How does a protein grip a surface that mixes exposed charges, greasy side chains and backbone groups already satisfied by water? Any polar group it buries needs a new partner, and any hydrophobic patch needs a matching shape. Here the surface belongs to a bacterial cupin type-2 domain-containing protein, and the binder is a nanobody of 120 residues. All the structures and binding outcomes that follow come from computation, not experiment.

Target sequence: MKKAELEQVKEFKNSDSCVALEYPLDDKDINAAVIKLDGRYPERGRAVNTDCKEMGYVIEGSGKLVIEDKTVELKKGDVVLIEAGEKYYLEGNLIMFVPCTPAWTPEQHKLVP

Starting nanobody: QVQLQESGGGLVQAGGSLRLSCAASGSISSFNSLDWDRQAPGKQRELVATIGKDGTADYADSVKGRFTISRDNAKNTVYLQMNSLKPEDTAVYYCNAIRVTSWRRFKQYWGQGTQVTVSS

Co-folded model of the target and the binder:
């Protein structure tokens, strides 16, 4: 069993519109962050995870996910699953719980057109 | 801290070709990706091509099939081969190096830009 308390969370301001609250569980099979967005992520182009699946549970707010050739509306209580290799951007005012499996790492994350 | 310097821009007729170079002051092998962006007058900066560590390239639809990004880690240099140029390709072209440092954080290093002008 592993637990991370709120006091252990590392807060990163990723941009003026995106803040990540990383929970230090130190597990290779699954990890998570809380993401606060007020704008667009990424600020240009799209993000892609090459290795992990990224799930988003909308804690609060609303927005859209533009992913491959689809636009998906997001609202409080929704769950979305982004598969490895899918190119996406998010836009809106959102707070999301974002677990990933296998664990999200910087090395597998990319910015693309 | 890396510094990037673009070269190879200029005036070219529609249908012509140019090759842009981006020289880095240090190693480029550790960046998650290396990119070319462009900005035309009155428009927002557009990501047009990217190349990852593994050599995987991705392109904006507007340039796909005409532009080719490549990298030479030994020379710390990134290239953009631009073929079949159109007046719409007229812009300042910027080299960008990207390192992902934490969850959803793209740390970016920008060059100064080089002008490409395509005449009809």
């Amino acid at each position: 069993m592993k637990k991370a308390e709120l006091e252990q969370v590392k807060e990163f301001k990723n941009s003026d519109s995106c803040v990540a609250l990383e929970y230090p569980l130190d597990d290779k099979d699954i990890n998570a962050a809380v993401i606060k967005l007020d704008g667009r992520y990424p600020e240009r182009g799209r993000a892609v995870n090459t290795d992990c699946k990224e799930m988003g549970y909308v804690i609060e707010g609303s927005g859209k996910l533009v992913i491959e050739d689809k636009t998906v509306e997001l609202k409080k209580g929704d769950v979305v699953l982004i598969e490895a290799g899918e190119k996406y951007y998010l836009e809106g005012n959102l707070i999301m719980f974002v677990p990933c499996t296998p664990a999200w790492t910087p090395e597998q994350h990319k910015l693309v057109p | 801290q890396v510094q990037l310097q673009e070269s190879g821009g200029g005036l070219v007729q529609a249908g012509g070709s140019l090759r842009l170079s981006c020289a880095a002051s240090g190693s480029i092998s550790s960046f998650n990706s290396l990119d070319w962006d462009r900005q035309a007058p009155g428009k927002q900066r557009e990501l047009v091509a990217t190349i990852g560590k593994d050599g995987t390239a991705d392109y904006a639809d507007s340039v796909k099939g005409r532009f080719t990004i490549s990298r030479d880690n030994a020379k710390n240099t990134v290239y953009l081969q631009m073929n079949s140029l159109k007046p719409e390709d007229t812009a300042v072209y910027y080299c960008n190096a990207i390192r992902v440092t934490s969850w959803r954080r793209f740390k970016q290093y920008w060059g100064q830009g080089t002008q490409v002008t395509v005449s009809s």

Numbering runs sequentially along each chain and follows no antibody scheme. At the start, the binder's CDR3 loop puts W103 among target residues E22, N31, A32, A33, I35, C100 and W104, and lays F106 against the target's Y41, P42 and H109 to L111. The binder's D35 and D37 form salt bridges with target R44, while its CDR2 meets target K87, V112 and P113. Each variant is made from the running best, initially this design, and compared with it.

What happens with S33->Y + W103->F, in CDR1 and CDR3? The variant is predicted to diminish binding sharply. The binder's S33 only grazed target L111, whereas tyrosine hydrogen-bonds to the backbone of target H109 and K110. Phenylalanine at 103 keeps the backbone hydrogen bonds but no longer reaches target N31 and A32. The smaller ring may fill this pocket less well, though the tyrosine could share the blame.

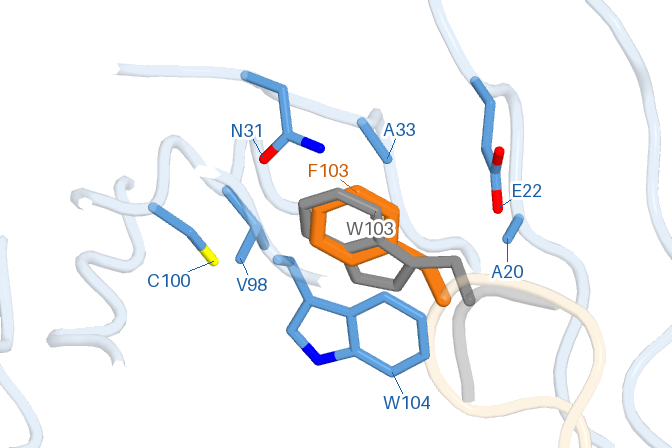
W103->F beside target E22, N31, A33 and W104, with the old side chain gray, the new one orange and target residues blue. Each close-up shows one of several predicted models, with close polar atoms joined by dashes; the discussion ignores those that don't recur across predictions.

How does N32->R + D58->M + W103->I fare, with a change in each CDR? It underperforms badly in silico. No reliable bound arrangement emerges, so we can only consider what is put at risk: the hydrogen bonds from binder N32 to the backbone of target P106 and H109, the salt bridge from binder D58 to target K87, and the broad packing of the tryptophan.

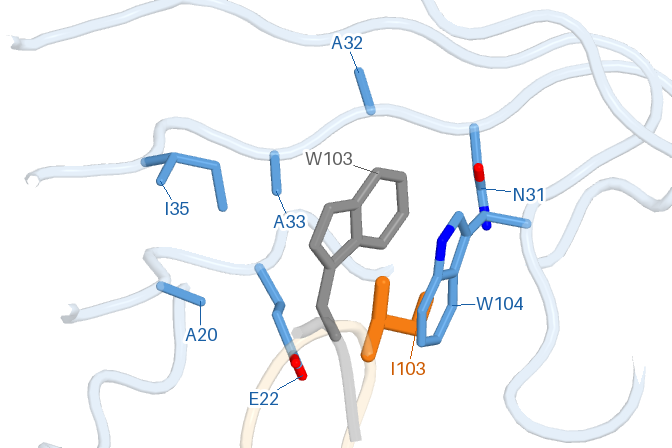
W103->I with target E22, N31, A33 and W104.

What about D58->Y + V100->A + T101->V, in CDR2 and CDR3? This is computed to be unfavorable. Tyrosine trades the salt bridge with target K87 for packing against it. Alanine holds target P106 but lets go of W104 and H109, and position 101 loses its faint touch on P106. Thinner packing at 100 is one plausible cost.

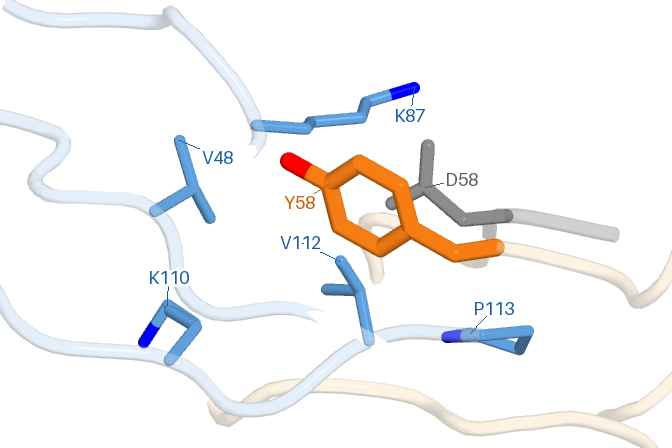
D58->Y with target K87, V112 and P113.

And G52->L + D58->Y + R105->E, in the same two loops? The variant outperforms in silico and becomes the running best. Leucine gives the binder a contact with target K110, a lysine whose long carbon chain can suit a hydrophobic partner. Tyrosine now spreads over target K87, V112 and P113, and glutamate rests on target N14 as arginine did. The binder's N32, T50 and R104 also gain hydrogen bonds to target backbone at K110, L111 and Y41, respectively. Since the tyrosine appeared in the previous variant too, its company evidently matters.

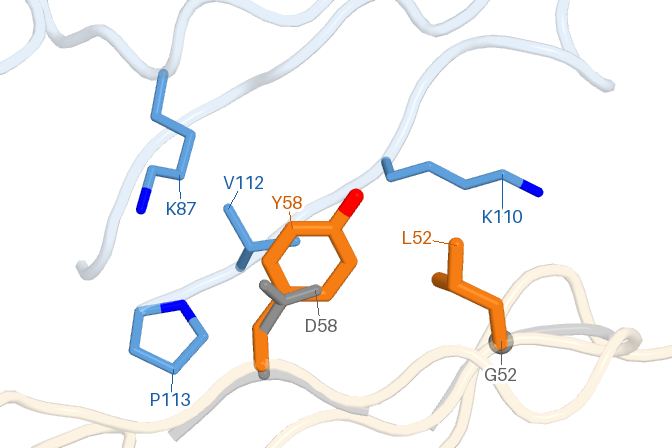
D58->Y and G52->L with target K87, K110, V112 and P113.

What follows from L52->V + E105->K, a shorter side chain in CDR2 and a charge reversal in CDR3? By the score, it is far inferior. Valine still meets target K110, and lysine even adds a backbone hydrogen bond to target N14. Yet the three backbone bonds just gained by binder N32, T50 and R104 all vanish, which suggests that the loops settle differently.

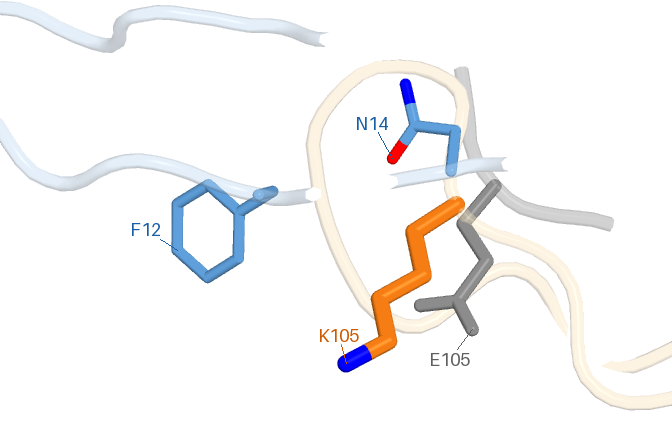
E105->K with target F12 and N14.

How does CDR3 respond to V100->L + S102->G + Q108->E? The set is computed to be strongly unfavorable. Leucine touches the same target residues as valine, glycine loosens the contact with target F12, and glutamate turns a hydrogen bond with target R44 into a salt bridge. Those local effects explain little. Farther off, binder N32, L47 and T50 lose contacts with target K110 and L111, perhaps because the bulkier leucine shifts the fit.

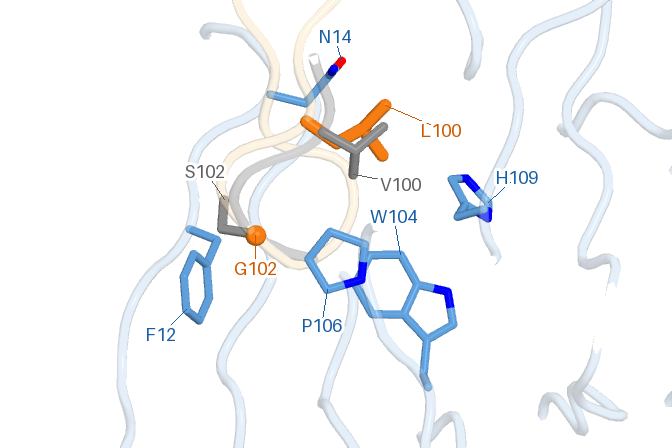
V100->L and S102->G with target F12, W104, P106 and H109.

What do we get from T50->Y + R104->Q, in CDR2 and CDR3? Binding is predicted to diminish greatly, and the complex cannot be modelled with confidence. The binder's threonine had hydrogen-bonded to the backbone of target L111, a place where a large ring might not fit. Glutamine, meanwhile, cannot reproduce the arginine's salt bridge with target E54. Either could matter.

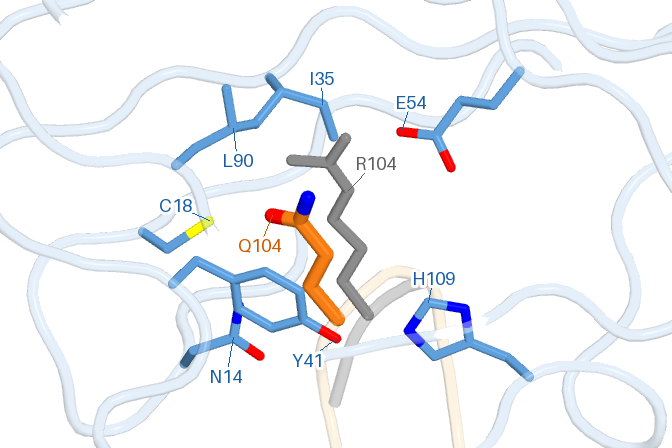
R104->Q with target I35, Y41 and E54.

Where does L52->F + R104->G + E105->N leave us? It underperforms in silico. Phenylalanine reaches target V112 as well as K110, and asparagine moves from target N14 to F12. Glycine gives up the arginine's contacts with target I35, Y41 and E54, merely brushing F12 to N14 and A20. Binder N32 and T50 each lose a backbone bond too, so the disturbance extends beyond one site.

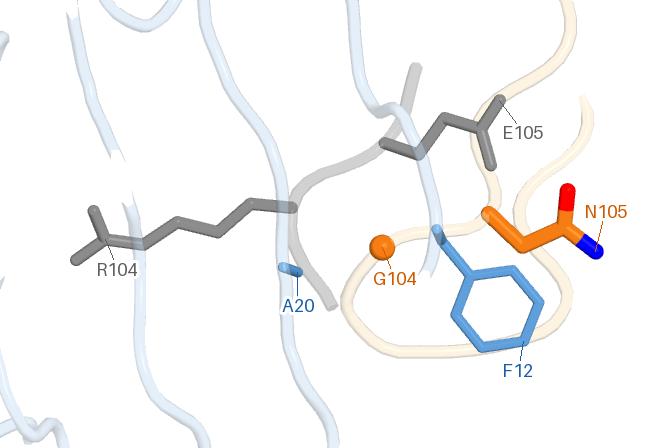
R104->G and E105->N with target F12 and A20, the old binder laid onto the new pose.

What of Y58->D + S102->R + F106->R, which puts three charges into CDR2 and CDR3? The result is far inferior by the score, with no dependable placement of the binder. Its F106 had lain against five target residues, including Y41, P42 and L111, a largely nonpolar setting that probably suits arginine poorly. The packing of binder Y58 on target P113 and of S102 on target F12 is also at stake.

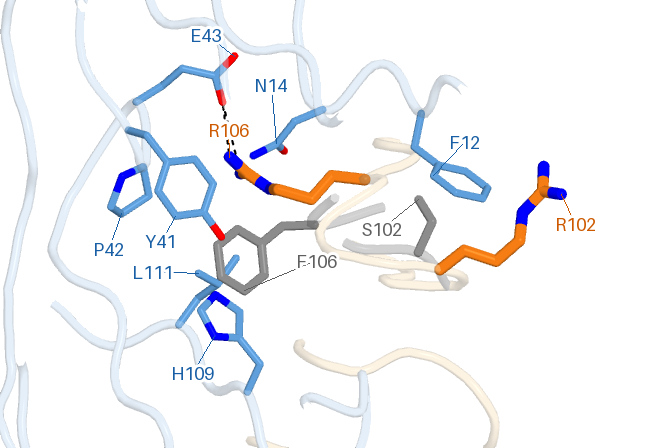
F106->R and S102->R with target F12, Y41, P42 and L111.

How about S33->L + I98->V + F106->Q, in CDR1 and CDR3? A large drop in binding is predicted, again without a trustworthy structure. The binder's S33 and I98 had only skimmed target L111, with I98 also near target R44. Losing the well-packed phenylalanine is thus the more obvious suspect, although leucine could crowd position 33.

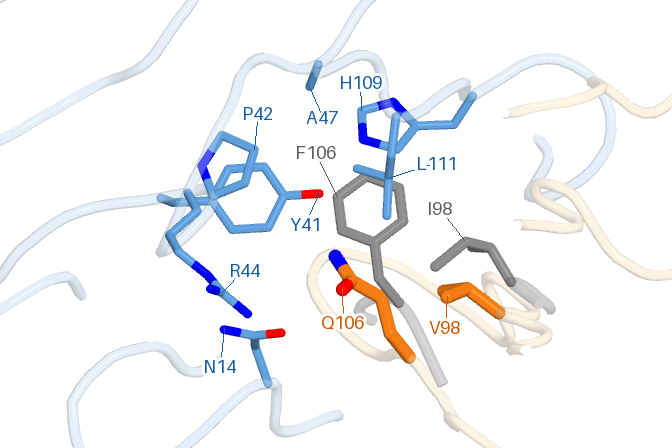
F106->Q and I98->V with target Y41, P42, R44 and L111.

What does W103->M + E105->R do within CDR3? It is computed to be unfavorable. Methionine picks up target V98 but loses N31, A32 and C100, while arginine stays on target N14. Binder R104 also loses its backbone bond to target Y41. A flexible chain seems an incomplete substitute for the broad indole, though the charge reversal is not tested separately.

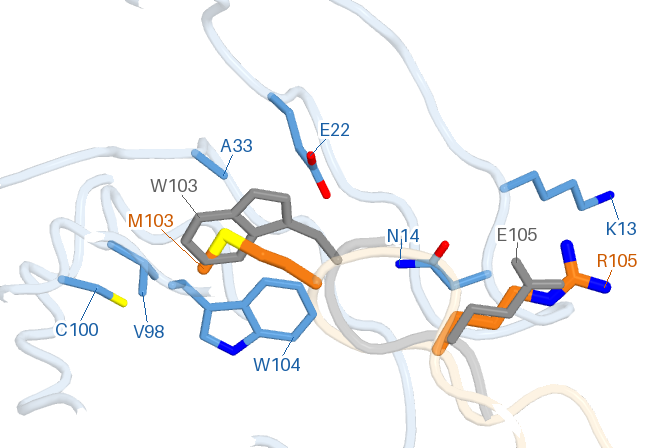
W103->M and E105->R with target N14, E22, V98 and C100.

And R99->K + R104->G + Q108->D, also within CDR3? This variant is predicted to boost binding, and all three changes pass into the running best. Position 99 has no stable target contact before or after. Glycine sheds the salt bridge with target E54 yet keeps the backbone bond to target Y41, and binder E105 gains one to target N14. Aspartate forms a salt bridge with target R44, complementing its positive charge. The arginine at 104 is therefore dispensable in this setting, though no single change can claim the gain.

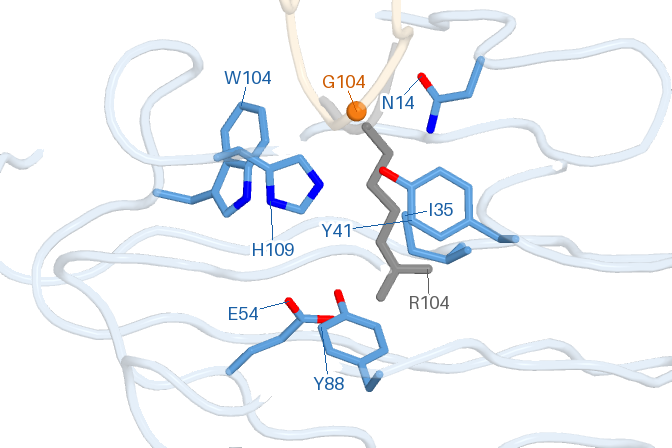
R104->G with target N14, I35, Y41 and E54.

What comes of S102->Y + G104->D + D108->N in that loop? It underperforms heavily in silico, and no convincing complex forms in the model. Asparagine removes the charge that paired with target R44. Aspartate could bring a negative charge near target E54, and tyrosine needs far more room beside target F12 than serine did. These remain guesses.

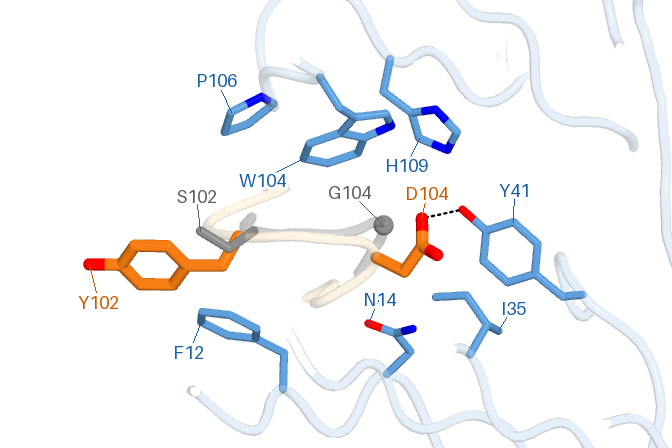
G104->D and S102->Y with target F12, N14, I35 and Y41.

How does L52->G + Y58->D + S102->G compare, with CDR2 returned to its starting sequence? It is inferior by the score. Position 52 loses target K110, and aspartate regains the salt bridge with target K87 but leaves P113. Glycine at 102 only grazes target F12, and binder N32 loses its bond to target K110. The pattern suggests that packing serves this patch better than the charge pair does.

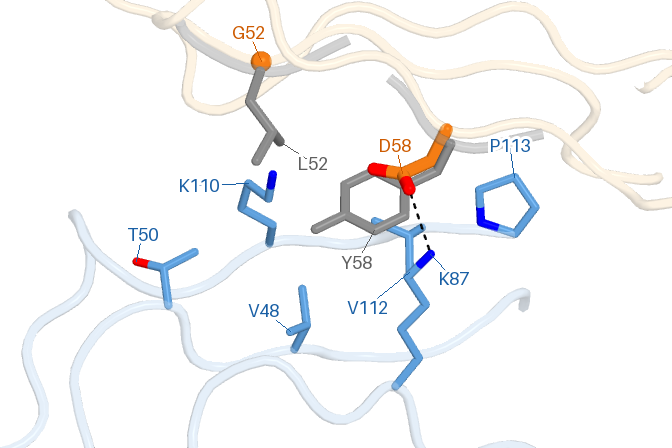
Y58->D and L52->G with target K87, K110, V112 and P113.

What is the effect of L52->E + Y58->N + Y59->F, all in CDR2? The combination is predicted to diminish binding. Glutamate lies against target K110 without forming a salt bridge. Asparagine hydrogen-bonds to target K87 but gives up P113, which position 59 still only brushes. Binder N32 loses bonds to target H109 and K110. Polar replacements again seem a poor trade for leucine and tyrosine.

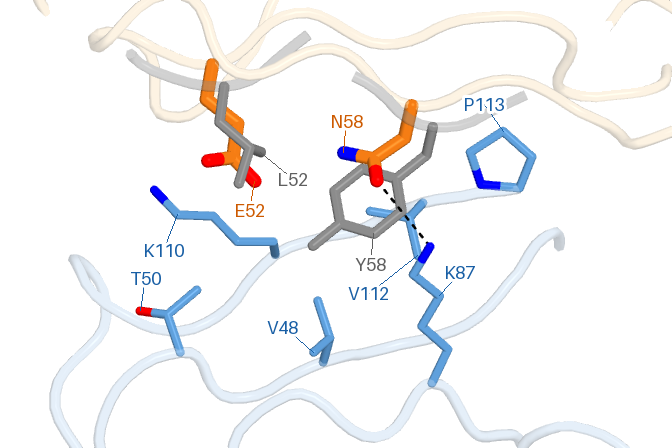
Y58->N and L52->E with target K87, K110, V112 and P113.

What about three valines across CDR2 and CDR3, T50->V + G104->V + F106->V? They are computed to be highly unfavorable. Position 50 shifts from target V112 to P113. Valine at 104 packs against target C18 to A20, I35 and Y41, but its backbone bond to Y41 goes, as do those from binder W103 and E105 to target N14. At 106, only target L111 remains in contact. The new packing apparently cannot repay the lost ring and backbone bonds.

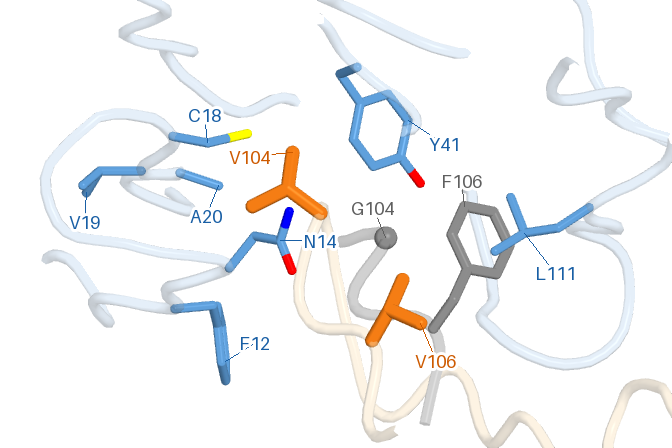
G104->V and F106->V with target N14, A20, Y41 and L111.

How does Y59->P + D108->F turn out, in CDR2 and CDR3? By the score it is markedly inferior. Phenylalanine exchanges the salt bridge with target R44 for packing on target L111, although binder D35 picks up a bridge to that arginine. Proline still skims target P113, but removes a backbone NH and may strain the binder. The contacts alone do not account for so large a fall.

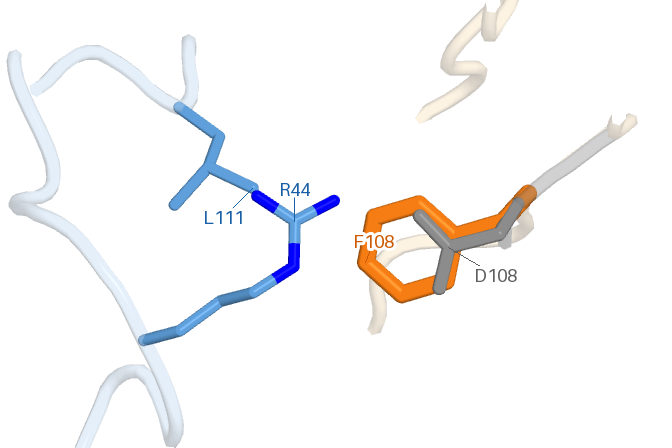
D108->F with target R44 and L111.

What happens with F31->Y + S102->G, in CDR1 and CDR3? The pair is computed to be favorable and gives a new running best. Neither ring at 31 makes lasting contact with the target. Glycine at 102 relaxes the packing on target F12 and binder V100 loses target W104, but binder G104 gains a backbone bond to target N14. Added flexibility may help the loop settle. Still, this glycine also appeared in two unfavorable variants, so any benefit depends on context or comes from the tyrosine.

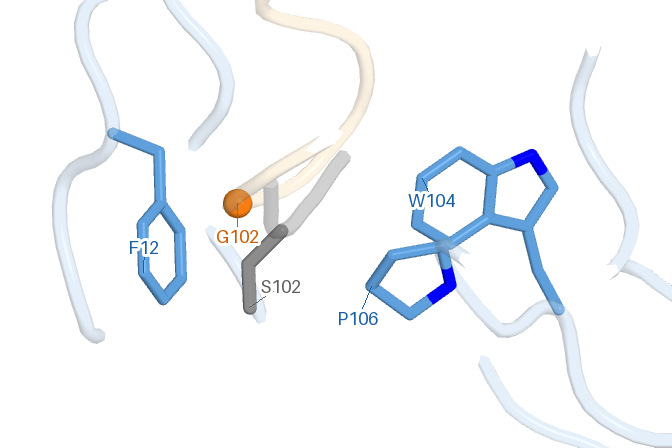
S102->G with target F12, W104 and P106.

And S33->L + G104->H, again in CDR1 and CDR3? The variant underperforms by a wide margin in silico, leaving the binder's position uncertain. Its G104 had made backbone bonds to target N14 and Y41, which a histidine ring might disrupt. Leucine could equally crowd the spot where serine just touched target L111.

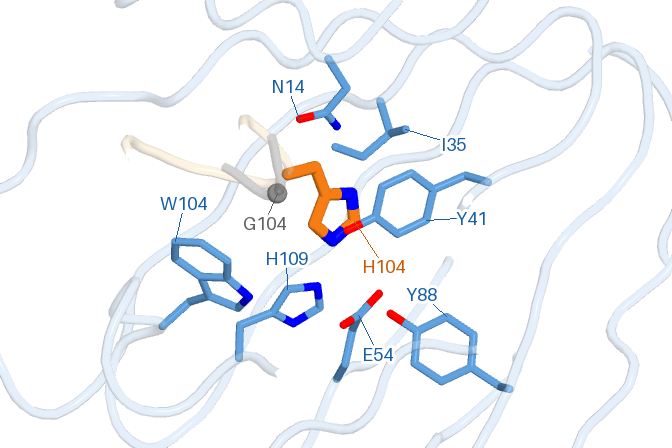
G104->H with target N14, I35, Y41 and E54.

The best design overall therefore carries F31->Y + G52->L + D58->Y + R99->K + S102->G + R104->G + R105->E + Q108->D. It far outperforms the start in silico, and its interface is predicted with confidence.

Final nanobody: QVQLQESGGGLVQAGGSLRLSCAASGSISSYNSLDWDRQAPGKQRELVATILKDGTAYYADSVKGRFTISRDNAKNTVYLQMNSLKPEDTAVYYCNAIKVTGWGEFKDYWGQGTQVTVSS

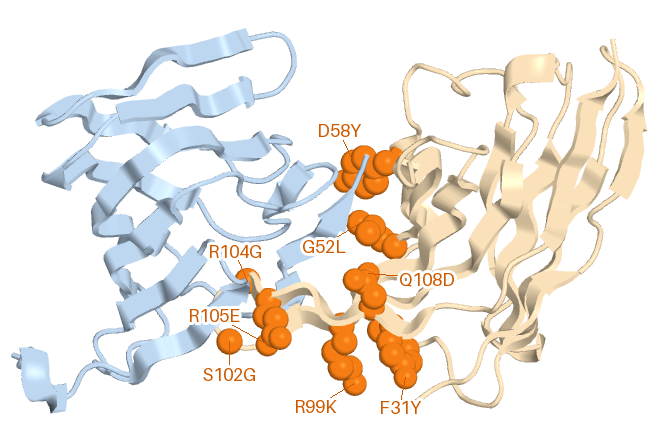
The whole final complex, with the target pale blue, the binder pale orange and the side chains that differ from the start as orange spheres.

So what does this target want? Because changes always came in groups, each preference is an inference. The predictions favor two aromatic anchors in CDR3: W103 in the pocket around target E22, A33, C100 and W104, and F106 against target Y41, P42 and L111. Around them they favor a compact V100, glycines at 102 and 104, and E105, with the loop's backbone bonding to target N14 and Y41. Target R44 is best met by short acidic side chains, the binder's D37 and D108. Along target K110 to P113, the favored binder residues are L47, L52 and Y58 for packing, a small T50, and N32 for bonds to the target's backbone.

The predictions disfavor variants that shrink or replace either anchor, add bulk at 33, 50 or 102, remove the charge at 108, or make 52 and 58 polar. They also caution against trusting a new side-chain contact that comes at the expense of backbone hydrogen bonds.